# Designing a minibinder against a VRR-NUC domain containing protein

The target was a VRR-NUC domain containing protein.

Target sequence: MAQTPEGKIKDGVKKVLKARGIWFYMPVAGPFSAHGIPDFVCIWDGKFLGIETKAKGKIGNLTPNQERVIKEINEHGGIAIVVDDPKTVEEFLNG

Starting minibinder: SPNEPVSPEEYDRDELELFRLALKITGAPSATEEMLKEAIKARAKAFGGKLGKDNEVVNPVVTDEQVEKARKVIQEILAAAQ

Folding the sequences together gives this model.
Amino acid sequence: MAQTPEGKIKDGVKKVLKARGIWFYMPVAGPFSAHGIPDFVCIWDGKFLGIETKAKGKIGNLTPNQERVIKEINEHGGIAIVVDDPKTVEEFLNG
Amino acid sequence: SPNEPVSPEEYDRDELELFRLALKITGAPSATEEMLKEAIKARAKAFGGKLGKDNEVVNPVVTDEQVEKARKVIQEILAAAQ
């Protein structure tokens, strides 16, 4: 079974989070789900961290619901980031 | 019926509503990391998901009973975090 481009990025982000000991959870979308919740819901440095993954080069391809949820996370003092490269997550975690 | 699966539309609505409810804990004055983690886990148990290292699917079928159970847990945590 061929892995999708976004799936490759998602797997890479999983590896980064596991290597850093970050607690995370990956929501499962329903058949027609459009909830906009980030692909990774994490707790890092005592803060809520949401990570939305996109295929390489597709970082601006957010749905309206994804944009809304990202804004809400930030407004509550959490952190939401959108990545198309696992290295971006690693650099974020390094500070 | 509390044992019937929620519709796709109810799934999206209820999951997002519970996510938002849990997110309010982040901004609450007495919130702790453990309270936030517990609220996120309660939602995950109702709506399924892959937990960290194990990638375990927690709940493949979502019912009204499971949604209400998670809602009550999150509401209790949020109240404690105020």

All structures and outcomes here are computational predictions, and none was measured experimentally.

## The binder's helices and the loop after strand 1

The first mutant carried F47→R in binder helix 2, where the phenylalanine only grazed target V28. It scored far below the starting design. No reliable pose emerged, and so slight a contact does not explain that. The ring may have supported the binder's own fold.

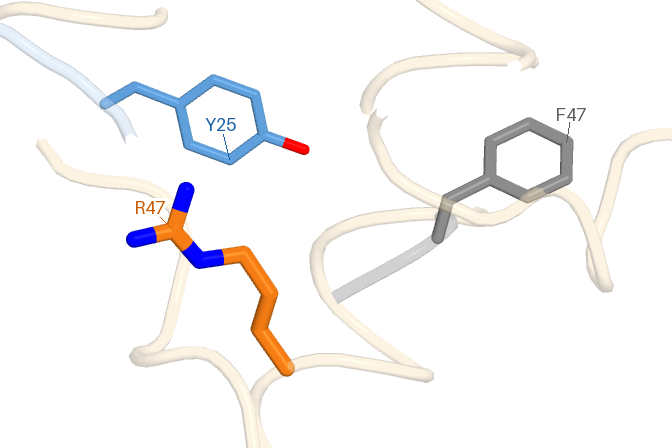
F47→R overlaid on the earlier pose near target Y25, with the old side chain gray, the new one orange and target residues blue. These views use one predicted model apiece and draw its polar contacts as dashes; a bond that most other predictions lack is treated as absent in the text.

L23→G replaced a helix 1 leucine that lay against target F48, E72, I73 and H76. This mutant scored below the start. Glycine merely brushed H76, and binder L36 lost target F48, although binder T26 gained target G77. Removing the side chain probably left a mostly hydrophobic patch unfilled.

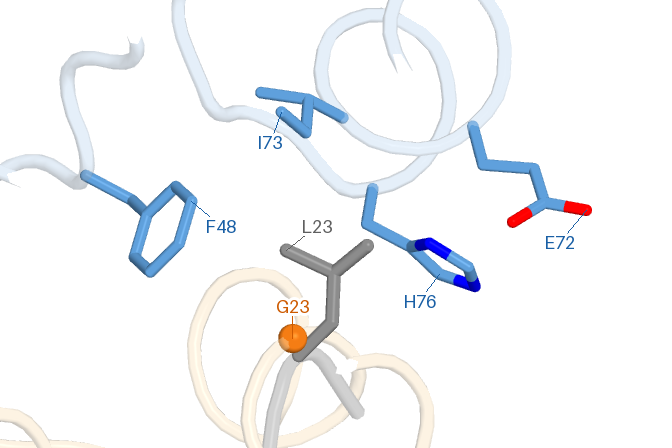
L23→G with target F48, E72, I73 and H76.

In the loop after strand 1, K53→R changed a lysine in faint contact with target K18. The mutant scored about level with the start, which remained the current lead. Arginine found no lasting partner, suggesting that this position contributed little.

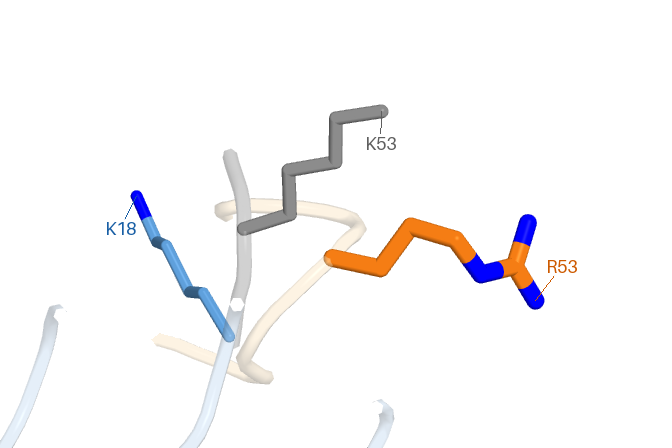
K53→R beside target K18.

## The target-facing sides of helices 1 and 2

T26→N altered a helix 1 threonine that lightly touched target F48, H76, G77 and G78. It scored above the start and became the current lead. Asparagine rested against target K47 and F48, hydrogen bonded to the backbones of F48 and H76, and made a backbone hydrogen bond to K47. Binder A22 and L36 also gained contacts there, while binder F19 lost target F48. An amide can both donate and accept hydrogen bonds, which likely suited this exposed backbone.

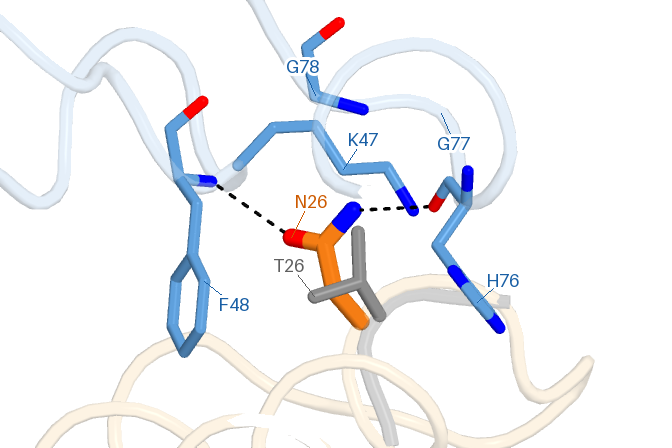
T26→N among target K47, F48, H76, G77 and G78.

Next came A44→S in helix 2, at an alanine sitting against target Y25. The result was roughly a tie, and the current lead was kept. Serine held the same contact, apparently being small enough to fit, though binder P8 and Y11 lost contacts around target G30 and P31.

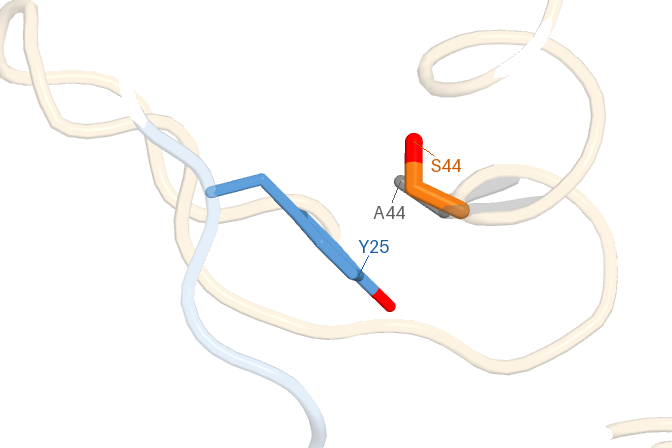
A44→S against target Y25.

E33→L replaced a helix 2 glutamate that leaned on target I43. The mutant scored far below the current lead. Leucine still touched I43, but the pose moved: binder G27 gained a backbone hydrogen bond with target G46, and binder E15 lost target I37. The local contacts do not explain the drop, since leucine would seem a natural partner for isoleucine.

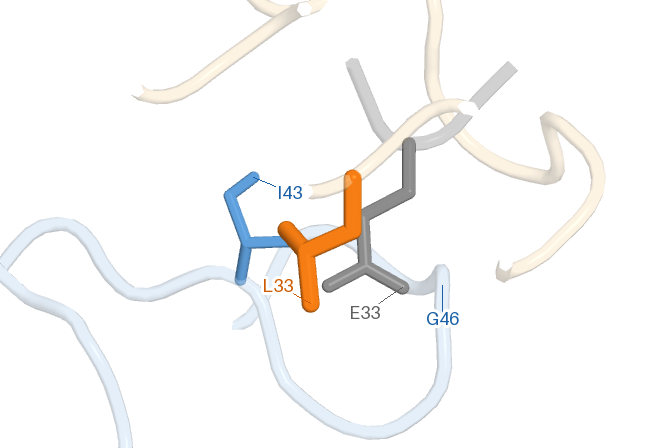
E33→L with target I43 and G46.

Binder R20, in helix 1, formed a salt bridge with target E72 while lying near the like-charged target R68. With R20→H, the design scored well below the current lead. Histidine kept only a hydrogen bond to E72, and the binder shifted. The salt bridge was probably worth more than any repulsion from R68, and the shorter, mostly neutral histidine could not supply it.

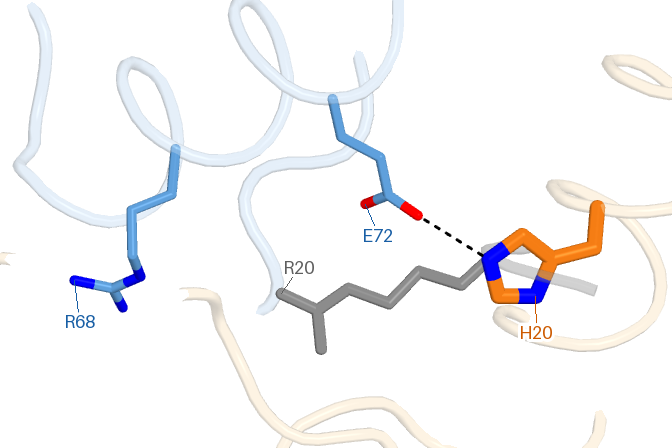
R20→H near target R68 and E72.

## Around strand 1 and the start of helix 1

G48→V changed the loop glycine leading into binder strand 1, whose backbone hydrogen bonded to target Y25. This mutant scored far below the current lead and had no dependable pose. Glycine can adopt backbone angles that branched valine cannot, so the turn may have been distorted.

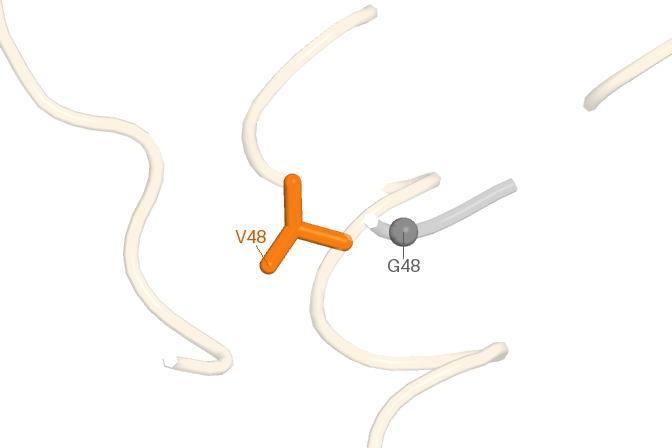
G48→V overlaid on the earlier pose, with no target residue close enough to draw.

Within strand 1, L51→N replaced a leucine nestled against target W23 and Y25. It also scored far below the current lead. The complex could not be modelled with confidence. A polar amide was presumably a poor substitute for leucine against two aromatic rings.

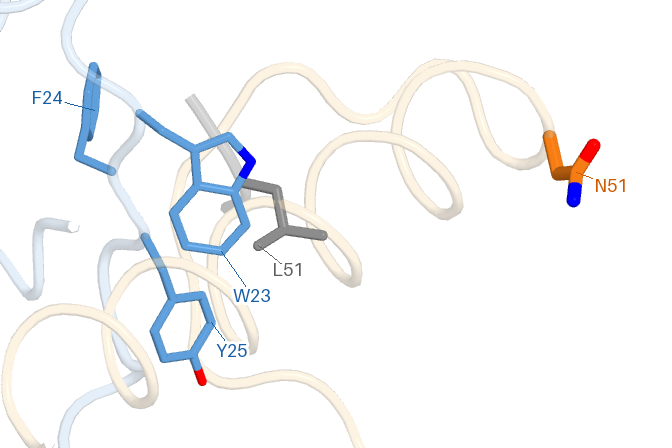
L51→N overlaid on the earlier pose beside target W23, F24 and Y25.

Near the start of helix 1, D12→L changed an aspartate that touched target G30 and A34 and hydrogen bonded to the backbone of target F32. The replacement put the design far below the current lead. Leucine lay against target F32 and H35 in a shifted pose, and binder P8 and Y11 lost contacts with that loop. The carboxylate had probably anchored the loop through a hydrogen bond that leucine's side chain cannot make.

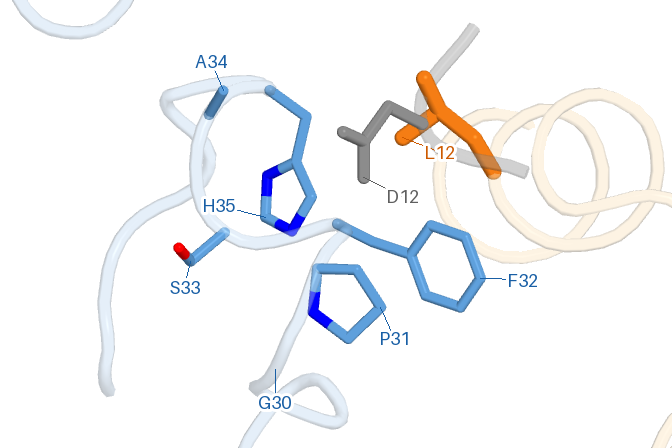
D12→L by the target loop from G30 to H35.

## The end of helix 1 and the length of helix 2

G27→A added a methyl group at the end of helix 1, where glycine made a backbone hydrogen bond with target H76. Scoring above the current lead, this mutant took its place. Alanine now lay against H76, and binder F19 regained target F48, though binder N26 and L36 eased away from target K47. The methyl may have filled a small gap while steadying the helix.

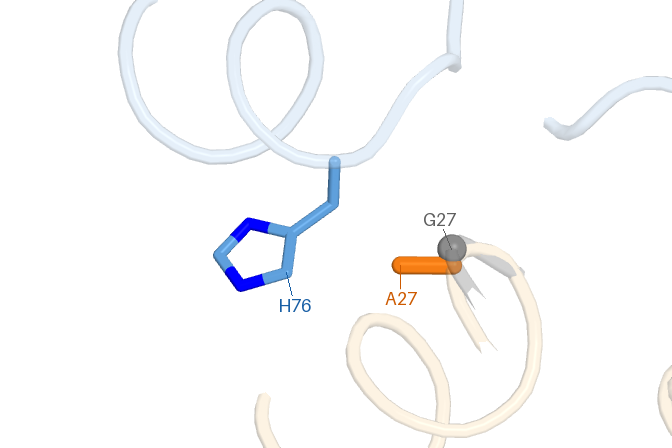
G27→A next to target H76.

F47→R was then tested on the design carrying N26 and A27, where binder F47 skimmed target Y25 and V28. It scored far below the current lead. Arginine had no consistent target contact, the pose moved, and binder A44 and G48 both lost target Y25. That fit an indirect role for the phenylalanine in positioning its neighbours.

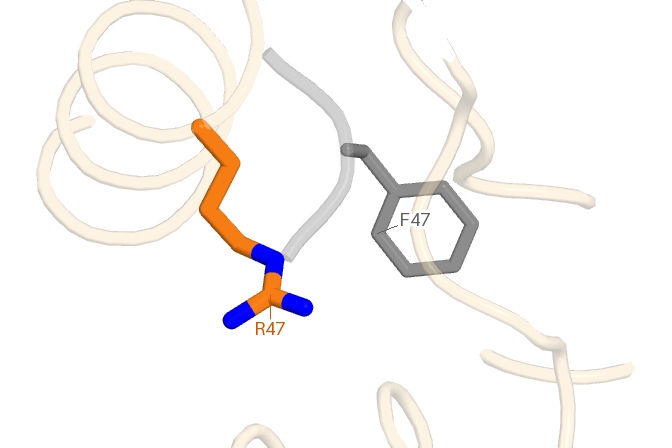
F47→R with the old binder overlaid on the new pose and no target residue close enough to draw.

A27→E put a longer, charged side chain in place of the binder alanine touching target H76. The mutant landed far below the current lead. Glutamate found no stable partner, the binder shifted, and binder N26 lost target F48. Together with the glycine result, this suggested a site suited to a small nonpolar side chain.

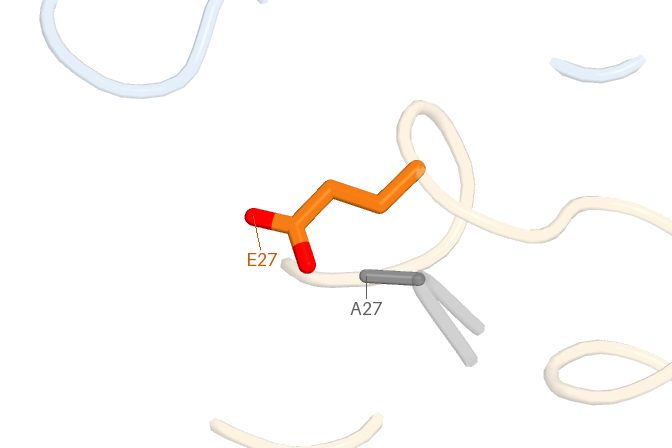
A27→E with the old binder overlaid on the new pose and no target residue close enough to draw.

In the middle of helix 2, I40→P replaced an isoleucine contacting target W23, Y25, V41, I43 and F48. This one scored far below the current lead, with no trustworthy pose. Proline lacks the backbone NH that a helix needs, so it probably disrupted the helix as well as removing central hydrophobic packing.

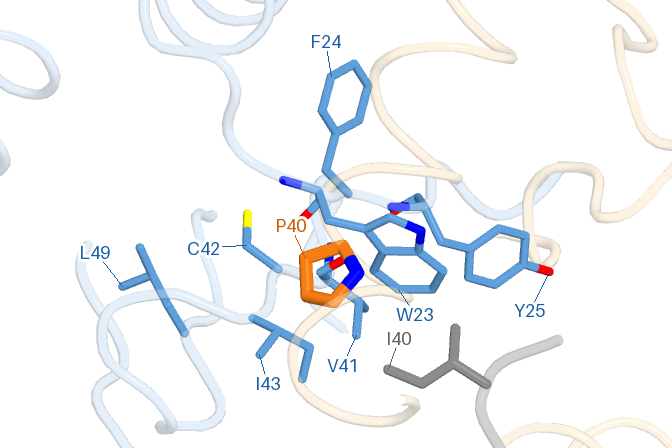
I40→P overlaid on the earlier pose, with target residues including W23, Y25, V41 and I43.

One turn along, R43→M changed a binder arginine lying against target Y25. It scored above the current lead and was carried forward. Methionine only lightly touched target Y25 and I37. Binder N26 and L36 recovered target K47, while binder F19 lost target F48 and binder I40 lost target I43. These mixed changes do not clearly explain the gain, but an uncharged side chain may have suited the hydrophobic surroundings better.

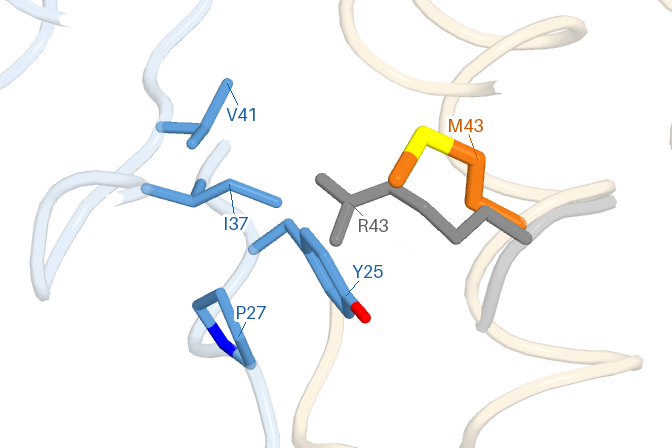
R43→M among target Y25, P27, I37 and V41.

## The end of helix 2 and the loop after strand 1

With binder M43 in place, F47→R was tried on a phenylalanine that still just reached target Y25 and V28. The mutant scored far below the current lead. Arginine again made no lasting contact, and binder K53 lost target G21. The same outcome on different backgrounds suggested that the ring mattered to the binder's own packing, or that charge was poorly tolerated there.

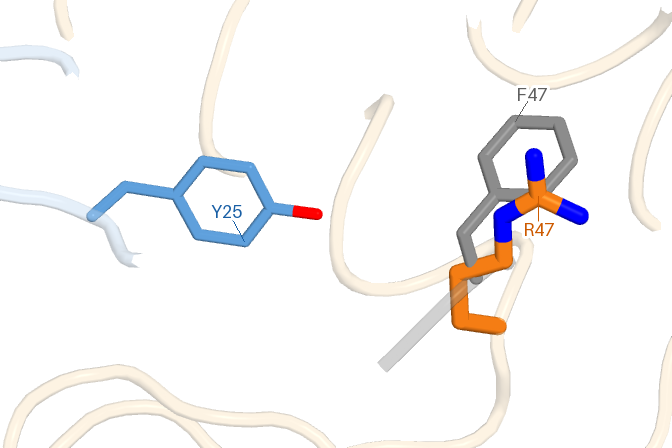
F47→R near target Y25.

K53→P replaced the binder loop lysine, which by then rested on target G21. It scored about the same as the current lead and was not kept. Proline touched target K18 and G21, and binder N55 gained a hydrogen bond to K18. With lysine, arginine and proline performing alike, this looked like a permissive edge position.

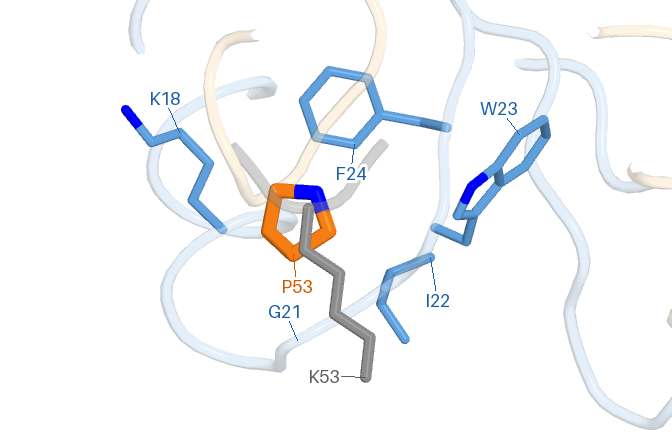
K53→P with target K18, G21, I22, W23 and F24.

## The whole interface

The best design combined T26→N, G27→A and R43→M. It scored far above the start, and its interface was predicted with confidence.

Final minibinder: SPNEPVSPEEYDRDELELFRLALKINAAPSATEEMLKEAIKAMAKAFGGKLGKDNEVVNPVVTDEQVEKARKVIQEILAAAQ

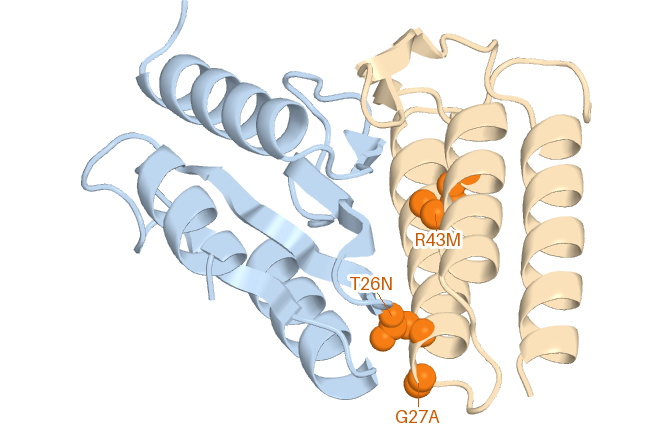
The final complex, with the target pale blue, the binder pale orange and the side chains that differ from the start as orange spheres.

The predictions favored a hydrophobic centre, with binder I40 and L51 against target W23 and Y25, and binder L23 against target F48 and I73. Binder F19 and L36 also packed into this surface but were never varied. Alongside it, the backbones of binder K50 and G52 paired with target M26 and F24.

At the rim, the predictions favored specific polar partners: binder D12 for the target loop around A34, R20 for target E72, and N26 for the target backbone near F48 and H76. They also preferred a small alanine at binder position 27 and methionine over arginine at 43. Binder position 44 accepted serine, and 53 accepted quite different residues.

The changes predicted to be worth avoiding were charge at binder positions 27 and 47, proline within helix 2, loss of hydrophobic side chains at 23 or 51, and valine in place of G48. Leucine was also disfavored at binder positions 12 and 33, so a more hydrophobic side chain was no guarantee of better predicted binding.